# Side-chain swaps in a nanobody against a CRM domain-containing protein

The starting design was a 112-residue nanobody modelled against a CRM domain-containing protein. Every structure and binding verdict here came from computation, not experiment.

Target: MIQLSSKERAFLRKLAHNLEPIVRIGKDGIDENVLKSIAEVVKKRELIKVKILQNSSVEIDREMADEIARDTKSVFVDRIGKILIFFKPKTTKDAKITPEFNEFRKSRKNKR

Starting design: EVQLVESGGGLVQAGGSLRLSCVASGIGSGIDNVAWYRQPPGNERDWVATILPRSSTYADSVKGRFTVSRDNAKNTLYLQMNSLEPEDTATYYCWDYDRRIWGQGTLVTVSS

Modelled complex:
Amino acid sequence: MIQLSSKERAFLRKLAHNLEPIVRIGKDGIDENVLKSIAEVVKKRELIKVKILQNSSVEIDREMADEIARDTKSVFVDRIGKILIFFKPKTTKDAKITPEFNEFRKSRKNKR
Amino acid sequence: EVQLVESGGGLVQAGGSLRLSCVASGIGSGIDNVAWYRQPPGNERDWVATILPRSSTYADSVKGRFTVSRDNAKNTLYLQMNSLEPEDTATYYCWDYDRRIWGQGTLVTVSS
């Protein structure tokens, strides 16, 4: 799994700004079906939002978010309120987010 | 251009059942990532359920009563609604996450 710098996390948060949450966590918390949904969509979409619904009593701290990322073979980017952001690099030609992330990472190292 | 058309709404007594359909049409109209939403009279649209190729999730208020399914050969998604309550009264919409399009909606009225 890749590791993200704070600037890389901020870049991904910016790209995620207009994304609609596609997976939601309700009162039943994070079960096998939620994990399967996250893994399925992050693989195809690269960058996703997961929403913790208002009626949920689920507490997801940093350690639990990192565990979700490991279980879904993705990387936890950040939490903004009840929104969790996950990223999974995609190496196929149809990738849309990963090329922009790679260019950001490259341009930061080559800054003059 | 792809269009979504919902149908199957109507008037039903509390405790009854309805099955809604969402049909996608147009060139390239395969549907993978779709949600059902509902808008109660005088309120905002609320998420009901999401169906992904290999998984589905539900709002807490409908779990156990509503079931989503799909027929990919017909480009059709279904929402089976059982044990209907007056609080389920709403216009029901389908939403395609990939194309960011809504259907026109179908009205469900549940009388006590």
């Amino acid at each position: 799994m890749i590791q993200l710098s704070s600037k890389e996390r901020a870049f991904l948060r910016k790209l995620a700004h207009n994304l609609e949450p596609i997976v939601r966590i309700g009162k039943d918390g994070i079960d096998e079906n939620v994990l399967k949904s996250i893994a399925e969509v992050v693989k195809k979409r690269e960058l996703i939002k997961v929403k913790i619904l208002q009626n949920s009593s689920v507490e997801i701290d940093r350690e639990m978010a990192d565990e979700i990322a490991r279980d879904t073979k993705s990387v936890f980017v950040d939490r903004i309120g009840k929104i969790l952001i996950f990223f999974k690099p995609k190496t196929t030609k149809d990738a849309k987010i990963t090329p922009e992330f790679n260019e950001f990472r490259k341009s930061r190292k080559n800054k003059r | 251009e792809v269009q979504l058309v919902e149908s199957g709404g109507g008037l039903v007594q509390a405790g009854g059942s309805l099955r809604l359909s969402c049909v996608a049409s147009g060139i390239g109209s395969g549907i993978d990532n779709v949600a059902w939403y509902r808008q109660p009279p005088g309120n905002e649209r609320d998420w009901v359920a999401t169906i992904l190729p290999r998984s589905s999730t539900y709002a807490d208020s409908v779990k156990g009563r509503f079931t989503v399914s799909r027929d990919n050969a017909k480009n059709t998604l279904y929402l089976q609604m059982n044990s209907l309550e007056p609080e389920d009264t709403a216009t029901y919409y389908c939403w395609d996450y990939d194309r960011r399009i809504w259907g026109q909606g179908t009205l469900v009225t549940v009388s006590s």

Numbering runs sequentially along each chain, not by an antibody scheme.

The binder's CDR2 lay against the target's helical N33, K36, S37, E40 and V41. Binder D32 (CDR1) and D98 (CDR3) formed salt bridges with target K44 and R45, respectively, while binder Y97 covered target loop residues E20 and I22. The framework reached target E20, R24, K27, D28 and L53. Each variant was compared with the working design, the best so far.

## 1. S55T+Y97E

After S55T+Y97E, predicted affinity was lower. Binder S55 had hydrogen-bonded to target S37 and E40, and Y97 to target R24. The variant could not be placed reliably and was dropped. Glutamate may have been repelled by target E20.

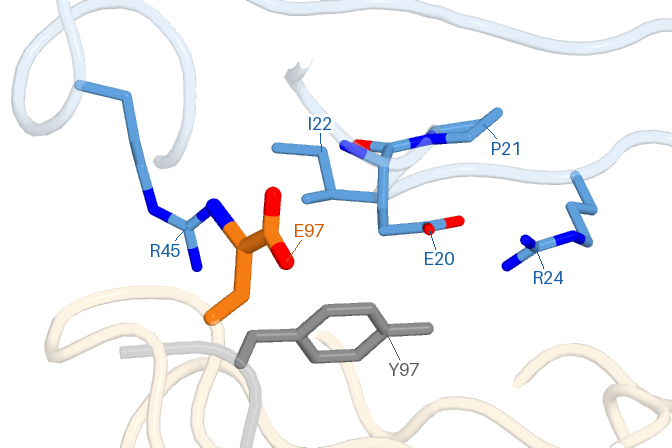
Y97E (old side chain gray, new orange) with target E20, I22 and R24 (blue). The close-ups each come from a single predicted structure, whose polar contacts are dashed; a bond that most other predictions lack is treated as absent in the text.

## 2. P53L+T57G

With P53L+T57G, binding was predicted to be poorer. In CDR2, P53 had rested on target E40, and T57 had grazed target N33 and S37. No dependable pose emerged, perhaps because both swaps added loop flexibility. Neither was kept.

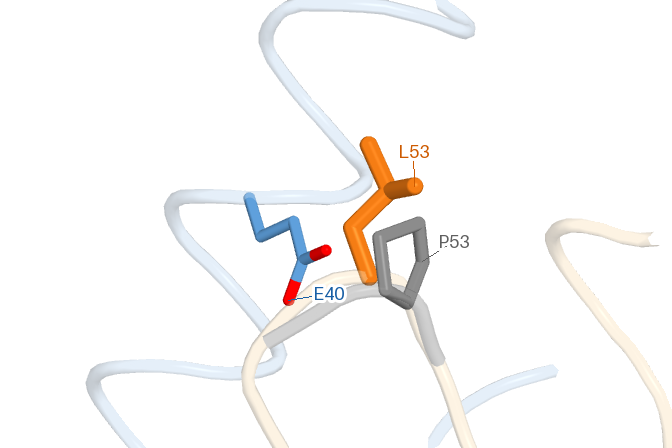
P53L, overlaid on the earlier pose, with target E40.

## 3. S55T+W95R

The computed call on S55T+W95R was strongly favorable. In CDR3, W95 had only brushed target E20, whereas R95 formed a salt bridge with it. Binder T55 traded serine's hydrogen bonds for packing against target N33 and V34. Binder N33 and L52 left target I22. Charge pairing and threonine's extra methyl could both have helped. This became the working design.

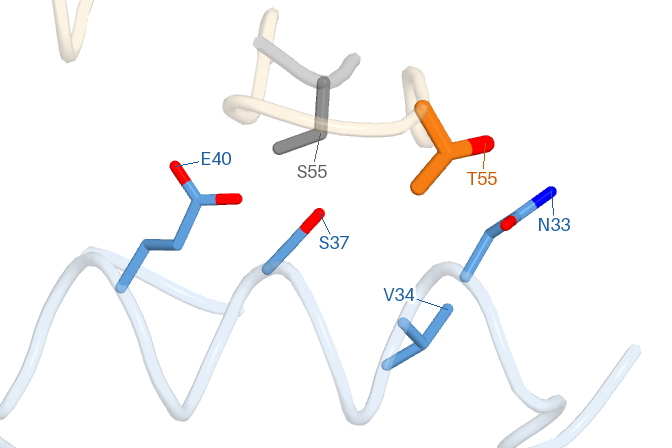
S55T with target N33, V34, S37 and E40.

## 4. R54Y+R100S

R54Y+R100S probably tightened binding, according to the prediction. Binder Y54 preserved arginine's packing along the target helix and replaced its salt bridge to E40 with a hydrogen bond. Removing a positive charge near target K36 may have helped. In CDR3, R100 had skimmed target L19, and S100 made no lasting contact. Both swaps were carried forward.

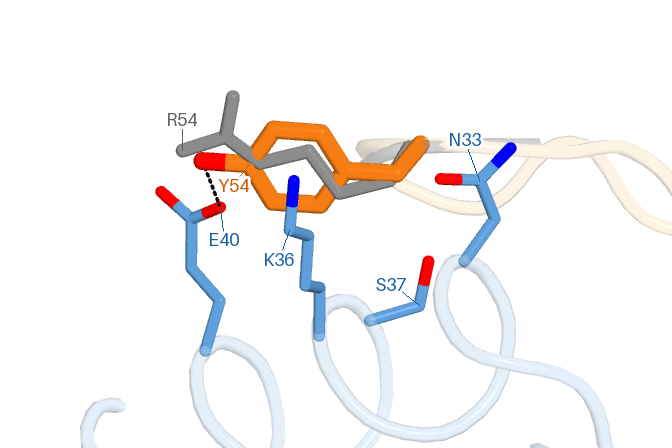
R54Y with target N33, K36, S37 and E40.

## 5. D32F+D98L

With D32F+D98L present, the binder's modelled hold loosened sharply. Both aspartates had paired with target K44, and D98 also with target R45. Hydrophobic side chains cannot complement those charges, which may explain why no reliable pose remained. The pair was discarded.

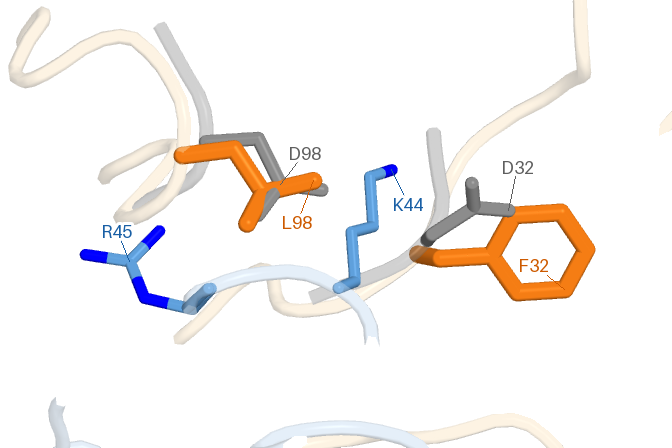
D98L and D32F, overlaid on the earlier pose, with target K44 and R45.

## 6. T57Y+D98T

T57Y+D98T seemed to hurt predicted binding badly. Binder T57 had lightly touched target R24, and the variant's placement was uncertain. Losing D98's salt bridges to target K44 and R45 was again a plausible cause, though tyrosine's bulk could have contributed. Neither swap was retained.

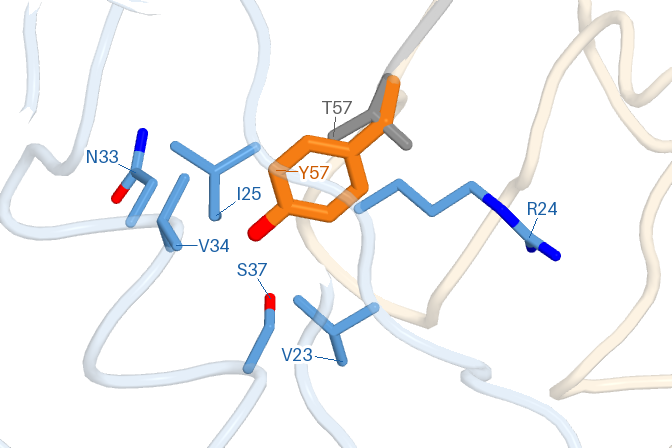
T57Y, overlaid on the earlier pose, with target R24, N33, V34 and S37.

## 7. T55G+S100R

After T55G+S100R, predicted affinity was much lower. Glycine removed the side chain that had packed against target N33 and V34, while arginine returned to a position without steady contact. The lost packing was the likelier cause, but no trustworthy pose was available to confirm it. The working design stood.

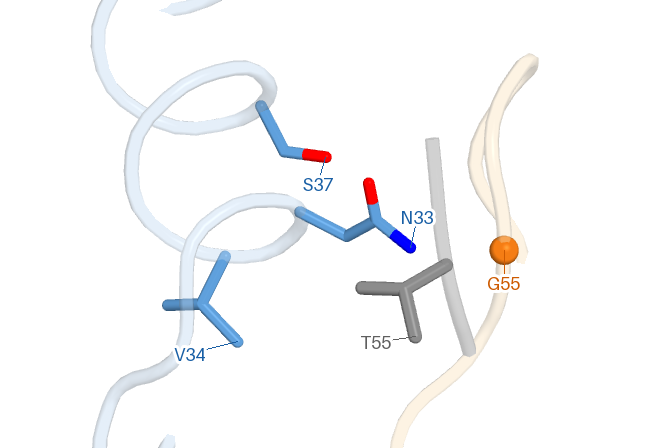
T55G, overlaid on the earlier pose, with target N33, V34 and S37.

## 8. S56T+T57N

With S56T+T57N, binding was expected to be better. Binder N57 packed against target R24, which threonine had only grazed, while position 56 had no steady contact before or after. Target R24 switched its hydrogen bond from binder Y37 to T50. Binder T55 gained a hydrogen bond to target S37, and L52 moved from target S37 to I22. The benefit may have come from this resettling of CDR2. Both swaps joined the working design.

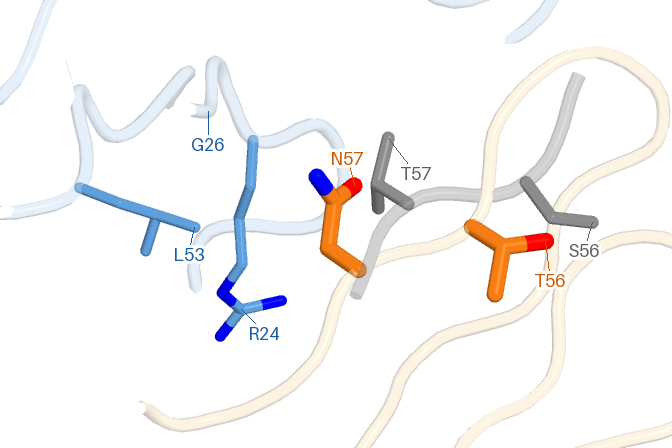
T57N and S56T with target R24, G26 and L53.

## 9. Y97N+S100R

The computed verdict on Y97N+S100R was strongly unfavorable. Binder Y97 had covered target E20 and I22, with a backbone hydrogen bond to target R45, which S100 just brushed. Asparagine probably offered too little nonpolar surface, and arginine may have repelled R45. The variant found no convincing pose and was dropped.

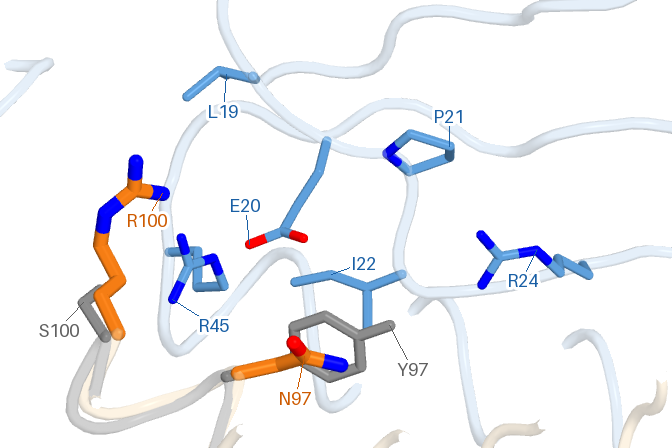
Y97N and S100R, overlaid on the earlier pose, with target E20, I22 and R45.

## 10. N33D+L52F+Y54R

N33D+L52F+Y54R probably left binding much weaker, by the prediction. Binder N33 (CDR1) had hydrogen-bonded to target E40, L52 had packed on target I22 and V23, and Y54 on target N33 and K36. Placement became unreliable. Aspartate near E40, arginine near K36 and crowding by phenylalanine were all possible causes. None of the swaps was kept.

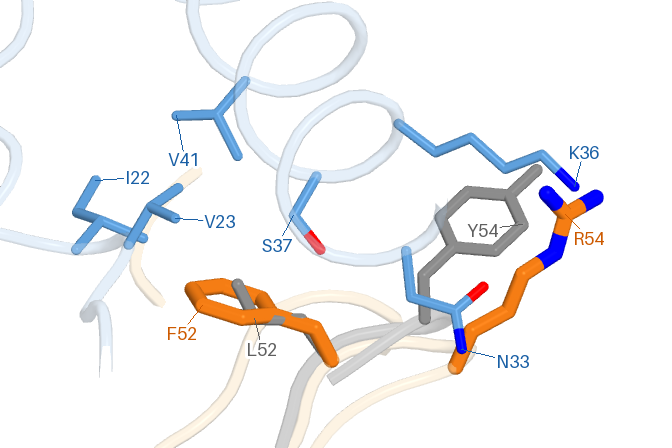
L52F and Y54R, overlaid on the earlier pose, with target I22, V23, N33 and K36.

## 11. D98G+S100M

Given D98G+S100M, the modelled hold loosened greatly. Binder D98 had paired with target K44, despite lying near E40. The binder now adopted a different pose, with G98 grazing target M64 and M100 against target L35, M64, E67 and I68. This largely hydrophobic contact apparently could not replace the original interface, and the variant was set aside.

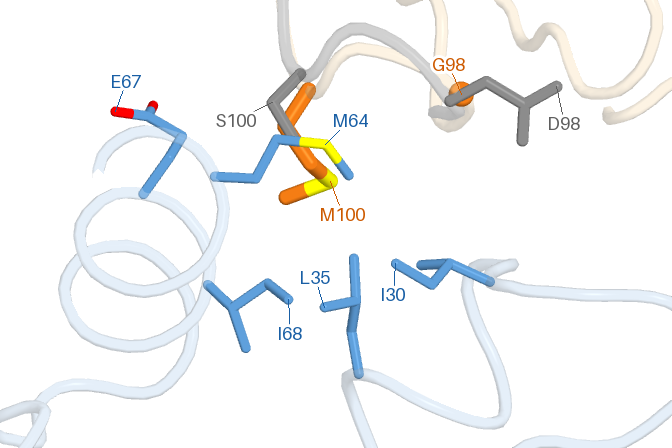
S100M and D98G, with the old binder overlaid on the new pose, near target L35, M64, E67 and I68.

## 12. L52F+N57Y

L52F+N57Y appeared very harmful to predicted binding. Binder L52 had fitted against target I22 and V23, and N57 against target R24. Two aromatic rings may have overfilled this space, though the uncertain pose left that unresolved. Both were discarded.

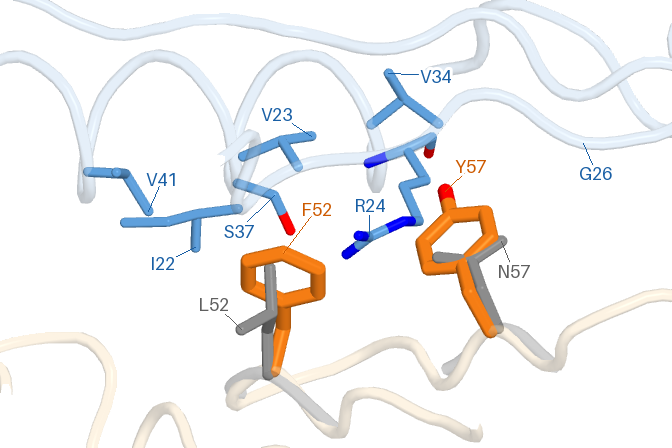
N57Y and L52F, overlaid on the earlier pose, with target I22, V23 and R24.

## 13. Y54H+Y97E

After Y54H+Y97E, computed affinity was far lower, with no dependable pose. Histidine shrank the ring that had lain on target N33 and K36. Glutamate again replaced the ring covering target I22 and acidic E20, suggesting that negative charge suited that site poorly. The working design was unchanged.

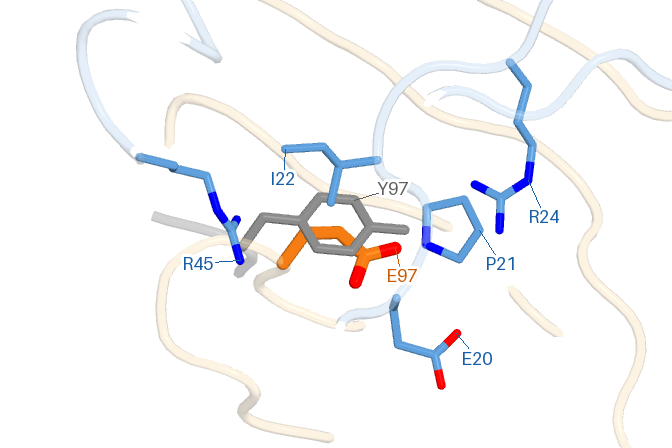
Y97E with target E20, I22 and R45.

## 14. Y54V+R95F

With Y54V+R95F, binding was expected to be poorer. Binder F95 packed on target E20 but could not reproduce arginine's salt bridge, a likely cost. As the pose shifted, V54 contacted target K36 and E40, where tyrosine had touched N33 and K36. Binder T55 also lost its packing on target N33. Neither swap was kept.

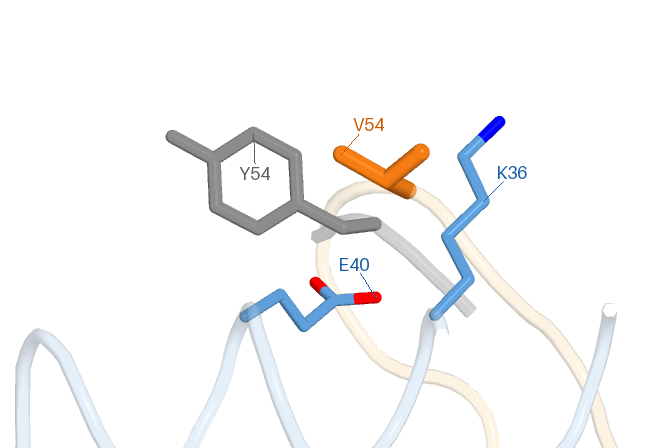
Y54V, with the old binder overlaid on the new pose, near target K36 and E40.

## 15. L52G+Y97F

The computed call on L52G+Y97F was strongly unfavorable. Glycine removed leucine's packing on target I22 and V23, while phenylalanine removed only a hydroxyl from the ring over target E20 and I22. The gap at position 52 seemed the likelier problem, but the variant could not be placed confidently and was dropped.

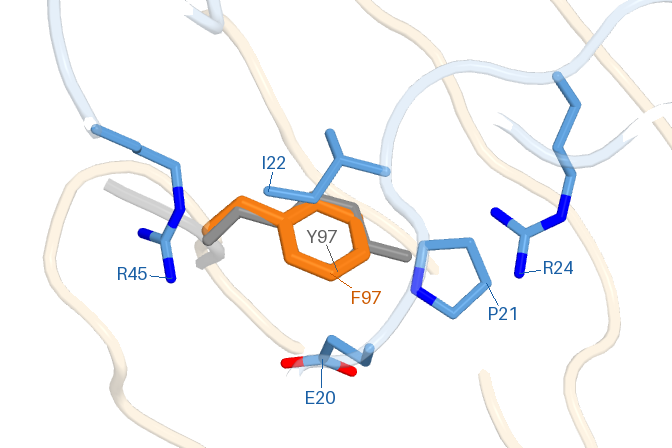
Y97F, overlaid on the earlier pose, with target E20, I22 and R45.

## 16. T55S+R95W

T55S+R95W probably weakened modelled binding greatly. The pair reversed the swaps of variant 3. Binder S55 kept the hydrogen bond to target S37 but lost the packing on target N33 and V34. Binder W95 lay against target E20 without a salt bridge. New contacts to target E20, P21 and I22 apparently did not compensate, so T55 and R95 stayed.

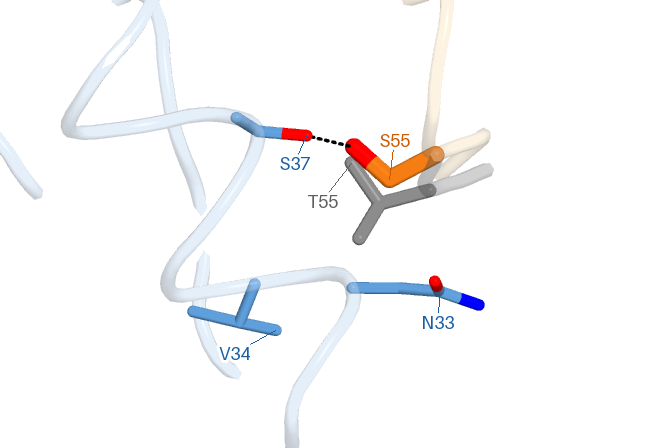
T55S with target N33, V34 and S37.

## 17. N33F+V34M+Y97F

With N33F+V34M+Y97F present, the predicted hold tightened. In CDR1, F33 gave up asparagine's hydrogen bond to target E40 and packed against target V41 and K44, while position 34 still made no steady contact. Binder F97 stayed on target E20 and I22 but lost the backbone hydrogen bond to R45. Binder L52 moved from target I22 to S37 and V41. Covering hydrophobic V41 plausibly helped, although no swap was tested alone. All three were kept.

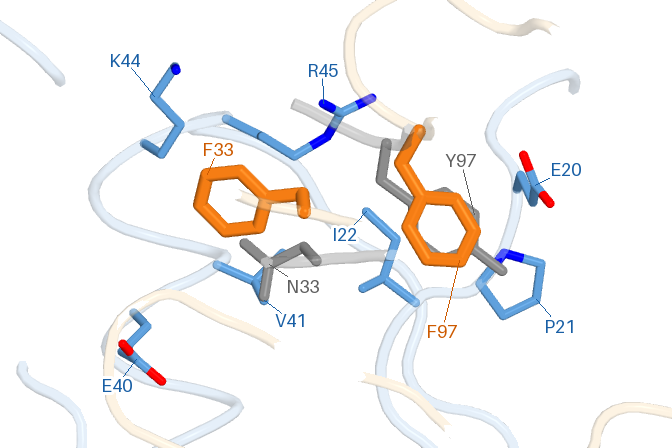
Y97F and N33F with target E20, I22, V41 and K44.

## The final design and what the target wants

Variant 17 was the best overall, with a confidently modelled interface and far better predicted binding than the start. It carried N33F+V34M+R54Y+S55T+S56T+T57N+W95R+Y97F+R100S.

Final design: EVQLVESGGGLVQAGGSLRLSCVASGIGSGIDFMAWYRQPPGNERDWVATILPYTTNYADSVKGRFTVSRDNAKNTLYLQMNSLEPEDTATYYCRDFDRSIWGQGTLVTVSS

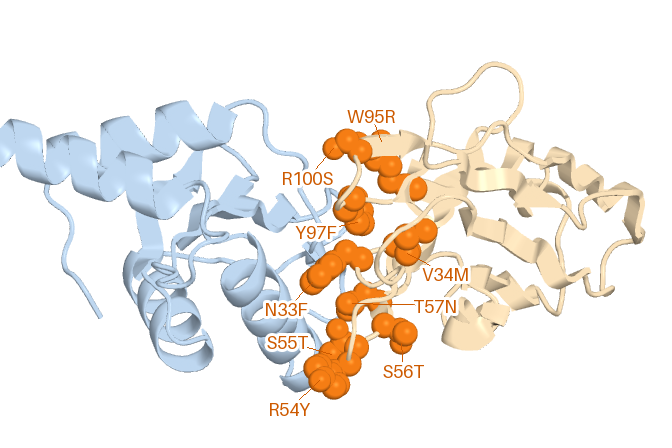
The final complex, target pale blue and binder pale orange, with side chains that differ from the start as orange spheres.

Because swaps came in groups, preferences at single positions remain inferences. In CDR3, the predictions favored an aromatic ring at 97 over target E20 and I22, flanked by complementary charges: R95 for target E20, and D98 for target K44 and R45.

Along the target helix, they favored hydrophobic F33 and L52 against V41, Y54 against E40, and compact, polar T55 and N57 hydrogen-bonding to S37. Framework Y37, W47, D60 and K63 engaged target R24, L53, K27 and D28, respectively, but were never varied.

The predictions argued against removing the charge at binder 95 or 98, putting glutamate or asparagine at 97, placing glycine at 52, 55 or 57, and introducing aromatic bulk at 52 or 57.